# Nanobody variants against an Arsenophonus Tir chaperone family protein

The target was a Tir chaperone family protein from Arsenophonus.

Target sequence: MHQLAIFHQKVSLLFNHIGLEPIEKTSKQEAFSLTIDNKFYFYLGLIDQFDWYIFTDLGHVNELTQKNITILSLLHFNNLTQLRWQPIAALNEEQHLILWVKLPLYEINTYEIIDTFELLLEKSEQCVAEK

Starting nanobody, numbered sequentially rather than by an antibody scheme: QVQLVESGGGSAQPGGSLRLSCAVSGSIYSIVAMGWFRQAPGKQRELVARIISAGNQINYADSVKGRFTISRDNGWNTVYLQSNSLKPEDSAVYYCNVEDPLLALFGTGGYWGQGTQVTVSS

In silico complex, binder last:
């Protein structure tokens, strides 16, 4: 089984959950983006034959802290979760808040994918001031 | 990596049309969105239109809605901006942009073209 086909299968499961069409069988794309409510943008991408990722960029930390989001609240996101693959809150080199998770291609089921995505979305909603 | 070349800019009369094109070459299988931004002298760069990979959803700036149309080819090699009913306030340098998740993740931004000038006579 080709790892690209498995990746497309996993992403299509998530697409179905949120009401999007599955990835076309002829696609060669190794990454995708999607939007929720035109407010949150998620990226999904194949890393290698074993792993893929989901992440979102929530914007510059200075803008977030001006809107009452604190570093302490971000650190709570990194506490131990009930998920098998723990999501991470981090800063990128431009000081943007990134929420990300690395996921396996093979040893993950549909419910685990959906639960992980929903947690990322929930935390994104908690961290971002309305625009 | 990814290289971007814009074309199709130039001068137009009010009410006229221009078709901007952006040719994308290199490692295209990781591109997840394509768009056009513009910057007038003394102003901040602003989004004009963007098309994203999931569902081919499209976003337009309110100022161009109904007048401009973004499209792409099936292979993500080219993105177009059909700019109709041009107004003097549309005058700006137009930049092609593509998004790659790894660039967003590491904070280096997306890939940008060099820009193409659009000038609408007053």
């Amino acid at each position: 089984m080709h790892q690209l086909a498995i990746f497309h299968q996993k992403v299509s499961l998530l697409f179905n959950h949120i009401g999007l069409e599955p990835i076309e069988k002829t696609s060669k794309q190794e990454a995708f983006s999607l939007t929720i409510d035109n407010k949150f943008y998620f990226y999904l991408g194949l890393i290698d034959q074993f792993d893929w990722y989901i992440f979102t960029d929530l914007g510059h930390v200075n803008e977030l802290t001006q809107k009452n989001i604190t570093i302490l609240s971000l650190l709570h996101f990194n506490n131990l979760t009930q998920l098998r693959w723990q999501p991470i809150a981090a800063l990128n080199e431009e000081q943007h808040l990134i929420l990300w998770v690395k996921l396996p291609l093979y040893e993950i089921n549909t419910y685990e994918i959906i639960d992980t995505f929903e947690l990322l979305l929930e935390k994104s909603e908690q961290c971002v001031a309305e625009k | 990596q990814v290289q971007l070349v814009e074309s199709g800019g130039g001068s137009a009369q009010p009410g006229g049309s221009l078709r901007l094109s952006c040719a994308v070459s290199g490692s295209i299988y990781s591109i997840v969105a394509m768009g056009w931004f513009r910057q007038a002298p003394g102003k901040q760069r602003e989004l004009v239109a963007r098309i994203i990979s999931a569902g081919n959803q499209i976003n337009y700036a309110d100022s161009v809605k109904g007048r401009f149309t973004i499209s792409r080819d099936n292979g993500w090699n080219t993105v177009y901006l059909q700019s109709n009913s041009l107004k003097p306030e549309d005058s700006a340098v137009y930049y092609c942009n593509v998004e790659d998740p790894l660039l967003a993740l590491f904070g280096t931004g997306g890939y940008w073209g060099q820009g193409t000038q659009v000038t609408v006579s007053s």

All structures and effects described here are computed predictions, plausible but untested by experiment.

## CDR1 and the target's 28–33 stretch

The first variant combined S to I at position 30 with P to L at position 101, and was predicted to diminish binding sharply. The binder's S30 had only grazed target Q29 and A31, while P101, in CDR3, had rested against target A31, Y43, Y53 and F55. No reliable bound arrangement emerged. Either larger side chain may have crowded the interface.

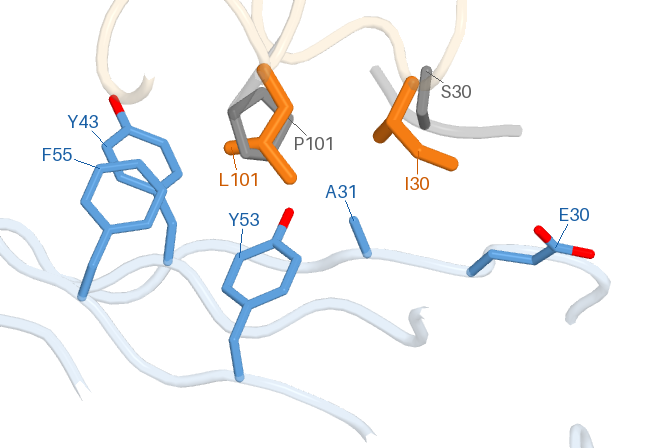
P to L at position 101 and S to I at position 30, with old side chains gray, new ones orange, and target E30, A31, Y43, Y53 and F55 blue. Only one of the repeated predictions is pictured each time, with dashes for its possible hydrogen bonds; the discussion ignores those that don't recur across predictions.

With Y to S at position 29 and A to G at position 54, predicted affinity increased, and this variant became the running best. Serine gave up packing on target K28 but kept backbone hydrogen bonds to Q29 and E30. Glycine, in CDR2, lost target F15 and L34 but kept its backbone bond to S33. Elsewhere, binder I28 and W76 reached target Q29, and binder Q57 reached L20. The loops may have settled closer, though neither edit was tested alone.

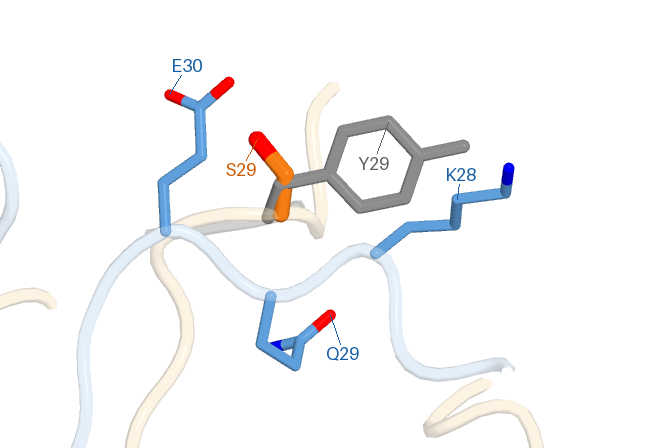
Y to S at position 29, beside target K28, Q29 and E30.

Changing S to H at position 30 and V to L at position 32 was predicted to be strongly deleterious. The binder's V32 had nestled among target A31, F32, S33 and Y43, with its backbone bonded to S33. The variant could not be placed with confidence. Leucine may have overfilled that site, although the histidine could also have been responsible.

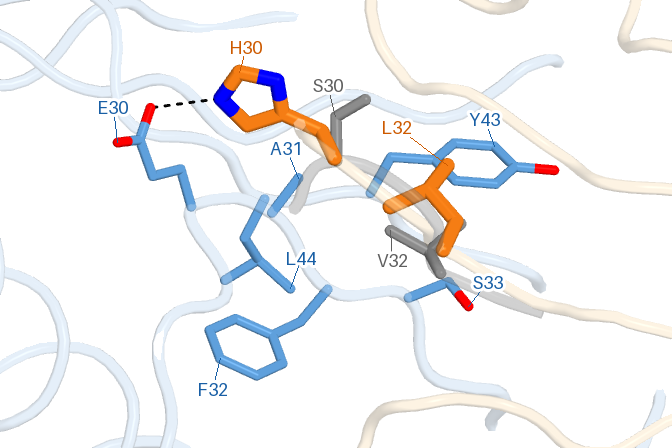
V to L at position 32 and S to H at position 30, near target A31, F32, S33 and Y43.

Predicted affinity was essentially unchanged by S to T at position 29 with A to G at position 104, so the running best stayed. Threonine preserved the backbone bonds and added packing on target K28. Glycine lost contact with target Y43, which binder L105 picked up while releasing N92 and I98. These gains and losses may have cancelled.

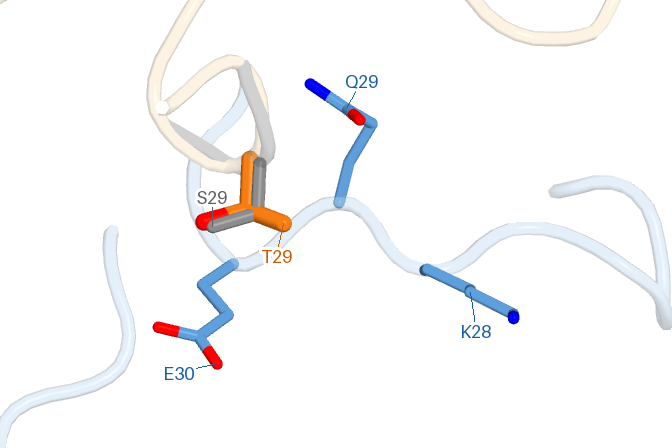
S to T at position 29, beside target K28, Q29 and E30.

## CDR2 and CDR3 on the target's strands

The pairing of S to T at position 53 and L to F at position 105 was predicted to be neutral and was not kept. Threonine, which retains a hydroxyl, reproduced serine's packing on target F32 and hydrogen bond to the S33 backbone. Phenylalanine still touched target F55 and I98 and reached W100, but lost the backbone bond to N92.

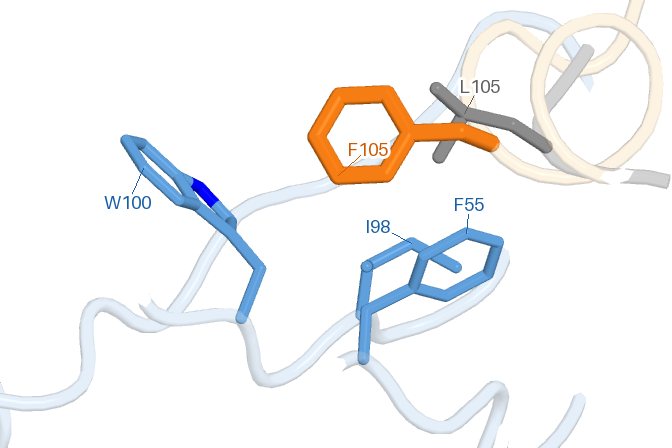
L to F at position 105, with target F55, I98 and W100.

Next, S to N at position 30 and I to L at position 52 were together predicted to boost binding, giving a new running best. Asparagine packed on target A31, which serine had only brushed. Leucine touched target L34, T35 and Y41, just as isoleucine had. A snugger fit at A31 was a possible explanation, but the edits were not separated.

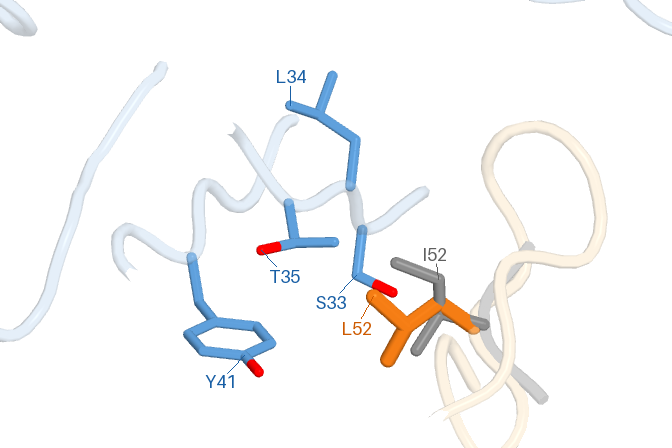
I to L at position 52, against target S33, L34, T35 and Y41.

## The loop around target Q29

Predicted affinity decreased with I to Y at position 31 and T to N at position 108. Tyrosine kept the backbone bond to target Q29, and position 108 made no lasting contact before or after. However, binder I28, S29 and W76 all lost their hold on Q29, even as S29 gained a backbone bond to A31. The bulky ring may have shifted CDR1.

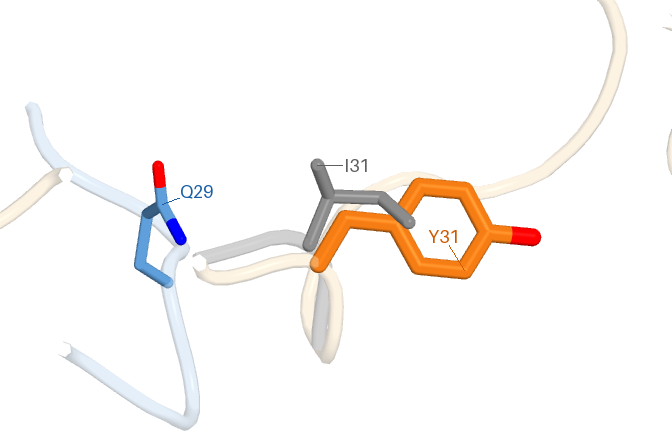
I to Y at position 31, near target Q29.

A variant carrying S to F at position 29 and G to F at position 55 was predicted to be highly deleterious. The binder's F29 kept its backbone bonds and added target K28, while its F55 packed on target L20. These contacts did not explain the loss. Since F29 behaved like the original tyrosine, suspicion fell on position 55, where glycine may permit a turn that other residues strain.

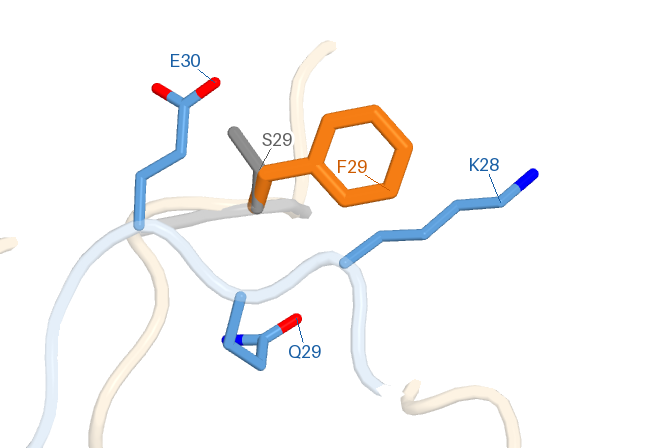
S to F at position 29, beside target K28, Q29 and E30.

## Around target F32 and S33

Introducing V to K at position 32 and S to D at position 53 caused a large decrease in predicted affinity. The model found no convincing complex. Both original residues had packed on target F32 and hydrogen-bonded to S33. Burying charges there would probably be costly, and aspartate cannot donate a hydrogen bond as serine can.

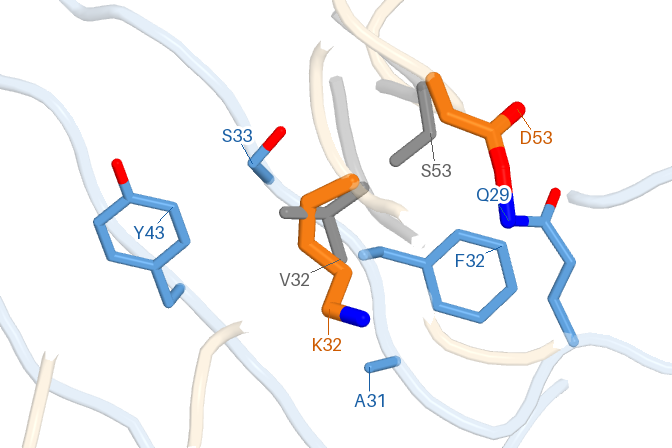
V to K at position 32 and S to D at position 53, near target A31, F32, S33 and Y43.

The edits S to Y at position 29 and R to I at position 50 were predicted to be neutral, leaving the running best in place. Tyrosine regained target K28, and isoleucine lost only a glancing contact with target Y41. An aromatic ring therefore seemed acceptable at position 29, pointing to the glycine at 54 as the likelier source of the earlier gain.

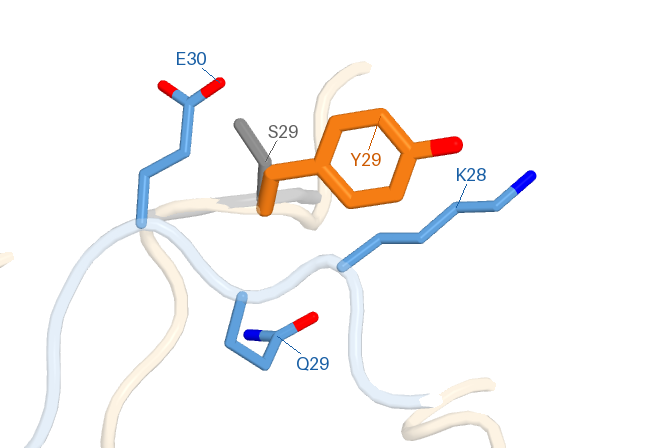
S to Y at position 29, beside target K28, Q29 and E30.

Together, S to G at position 53 and G to S at position 107 were predicted to diminish binding. Position 107 skimmed target E94 either way. Glycine at 53 lost the hydrogen bond to the target's S33 backbone and most of the contact with F32, making the missing serine side chain the likelier cause.

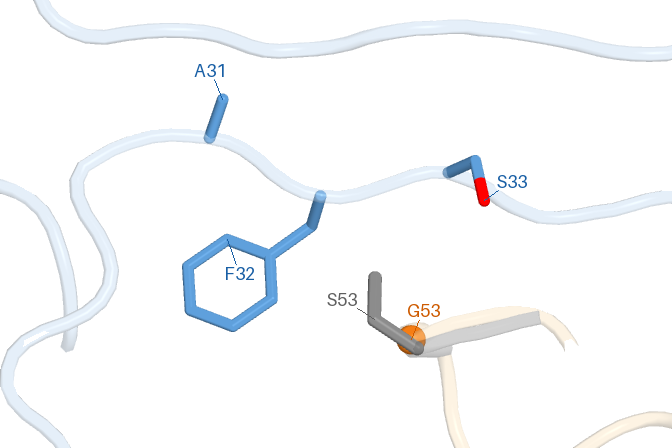
S to G at position 53, with target A31, F32 and S33.

Predicted affinity fell steeply with S to F at position 53 and Q to L at position 57. Phenylalanine lay against target Q29 instead of F32 and S33. Leucine still touched target T35 but lost glutamine's hydrogen bond to its backbone, along with the L20 contact. Binder G54 also lost its bond to S33, suggesting that CDR2 had lifted off the strand.

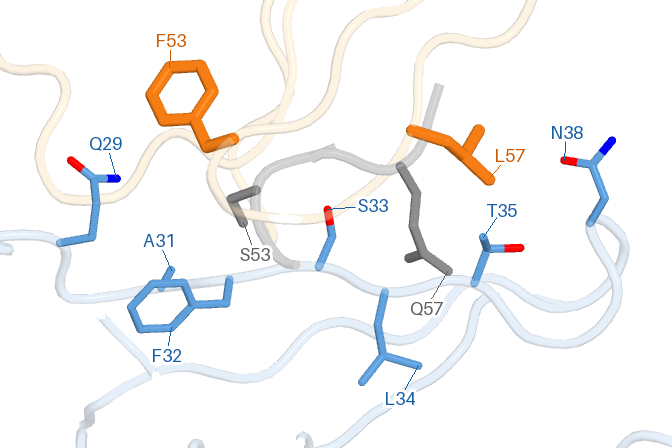
Q to L at position 57 and S to F at position 53, near target Q29, F32, S33 and T35.

## The aromatic patch and the interface rim

The combination of P to A at position 101 and A to T at position 104 was predicted to be beneficial and became the running best. Alanine only lightly touched target A31, Y53 and F55, where proline had packed. Threonine, however, packed on target Y43 and F55 and formed a backbone bond to N92. Binder L102 reached target Y53, and F106 paired with the E93 backbone. Removing proline's constraint and enlarging position 104 may jointly have reseated CDR3.

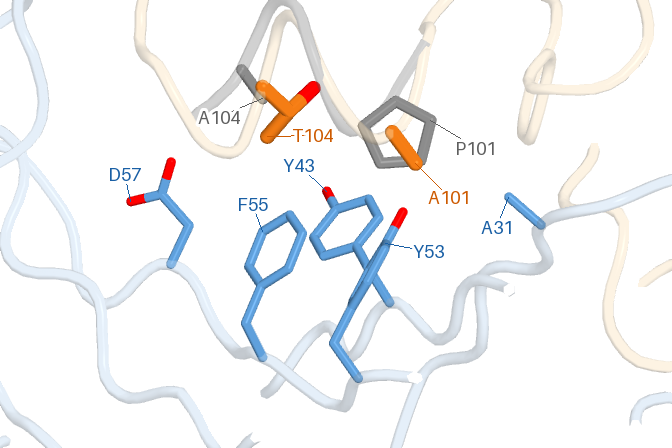
P to A at position 101 and A to T at position 104, with target A31, Y43, Y53 and F55.

Predicted affinity held steady with S to R at position 29, L to I at position 52 and F to N at position 106, and these edits were not kept. Arginine formed a salt bridge with target E30, isoleucine exchanged target Y41 for S33, and asparagine kept the backbone bond to E93. A salt bridge exposed to water often adds little, which may have applied here.

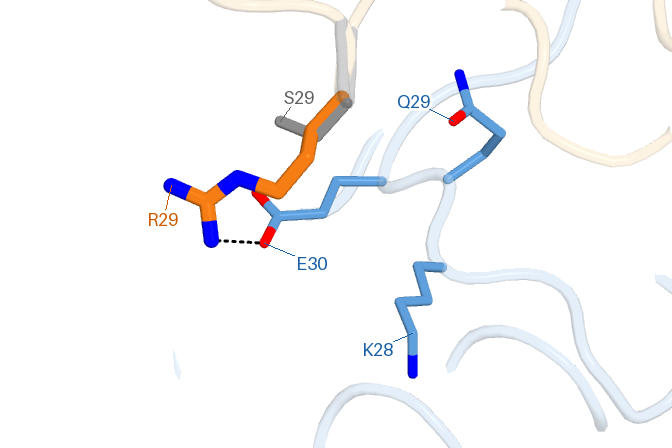
S to R at position 29, beside target K28, Q29 and E30.

Making S to P at position 53 and A to L at position 101 was predicted to diminish binding greatly. Leucine packed on target A31, Y43, Y53 and F55. Proline, which has no hydrogen-bond donor, left target F32 and S33 for Q29, and binder L52 lost T35 and Y41. Disruption of CDR2 was a plausible cause, although leucine at 101 had now appeared in two large predicted losses.

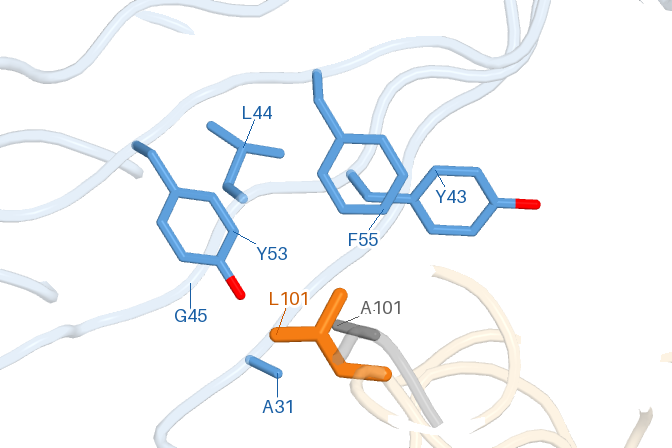
A to L at position 101, among target A31, Y43, Y53 and F55.

The edits I to T at position 28, L to R at position 103 and G to P at position 110 were predicted to boost binding and were carried forward. Threonine kept the backbone bond to target Q29, while the other two positions had no steady target contact before or after. The binder's framework R72 gained a salt bridge with target E24, and its N59 lost hydrogen bonds to N38 and Y41. The contacts offered no clear explanation.

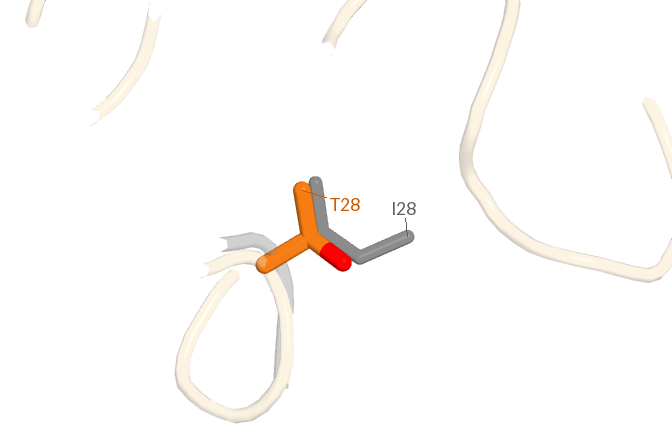
I to T at position 28, with no target residue close enough to be drawn.

## What the target wants from a binder

That last variant was the best overall, with a confidently modelled interface and much higher predicted affinity than the start.

Final nanobody: QVQLVESGGGSAQPGGSLRLSCAVSGSTSNIVAMGWFRQAPGKQRELVARILSGGNQINYADSVKGRFTISRDNGWNTVYLQSNSLKPEDSAVYYCNVEDALRTLFGTGPYWGQGTQVTVSS

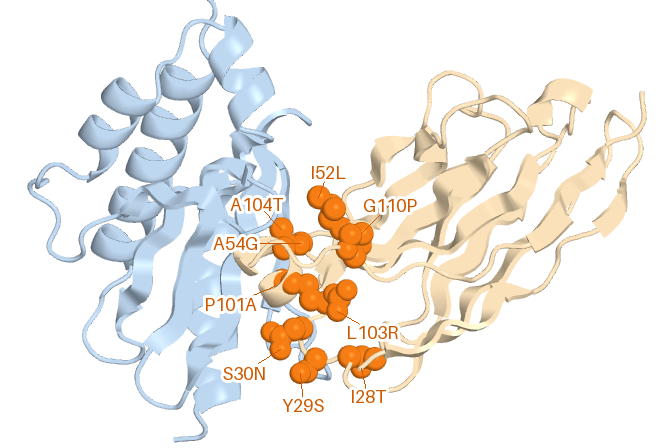
The final complex, with the target pale blue, the binder pale orange and side chains that differ from the start as orange spheres.

The predictions favored a binder that followed the target's backbone from Q29 to T35. In CDR1, positions 28, 29 and 31 bonded through their backbones, and position 29 accepted varied side chains. The favored design had asparagine at 30 against target A31, and a compact valine at 32. In CDR2, the predictions favored an aliphatic residue at 52, serine or threonine at 53, glycine at 54 and 55, and glutamine at 57. In CDR3, they favored alanine at 101 with threonine at 104, and hydrophobic residues at 102 and 105 against target Y53 and F55.

Because edits always came in groups, individual effects remained inferences. With that caution, the predictions argued against longer or charged side chains at 32, loss of the hydroxyl at 53, aromatic rings at 31 or 55, and leucine at 101.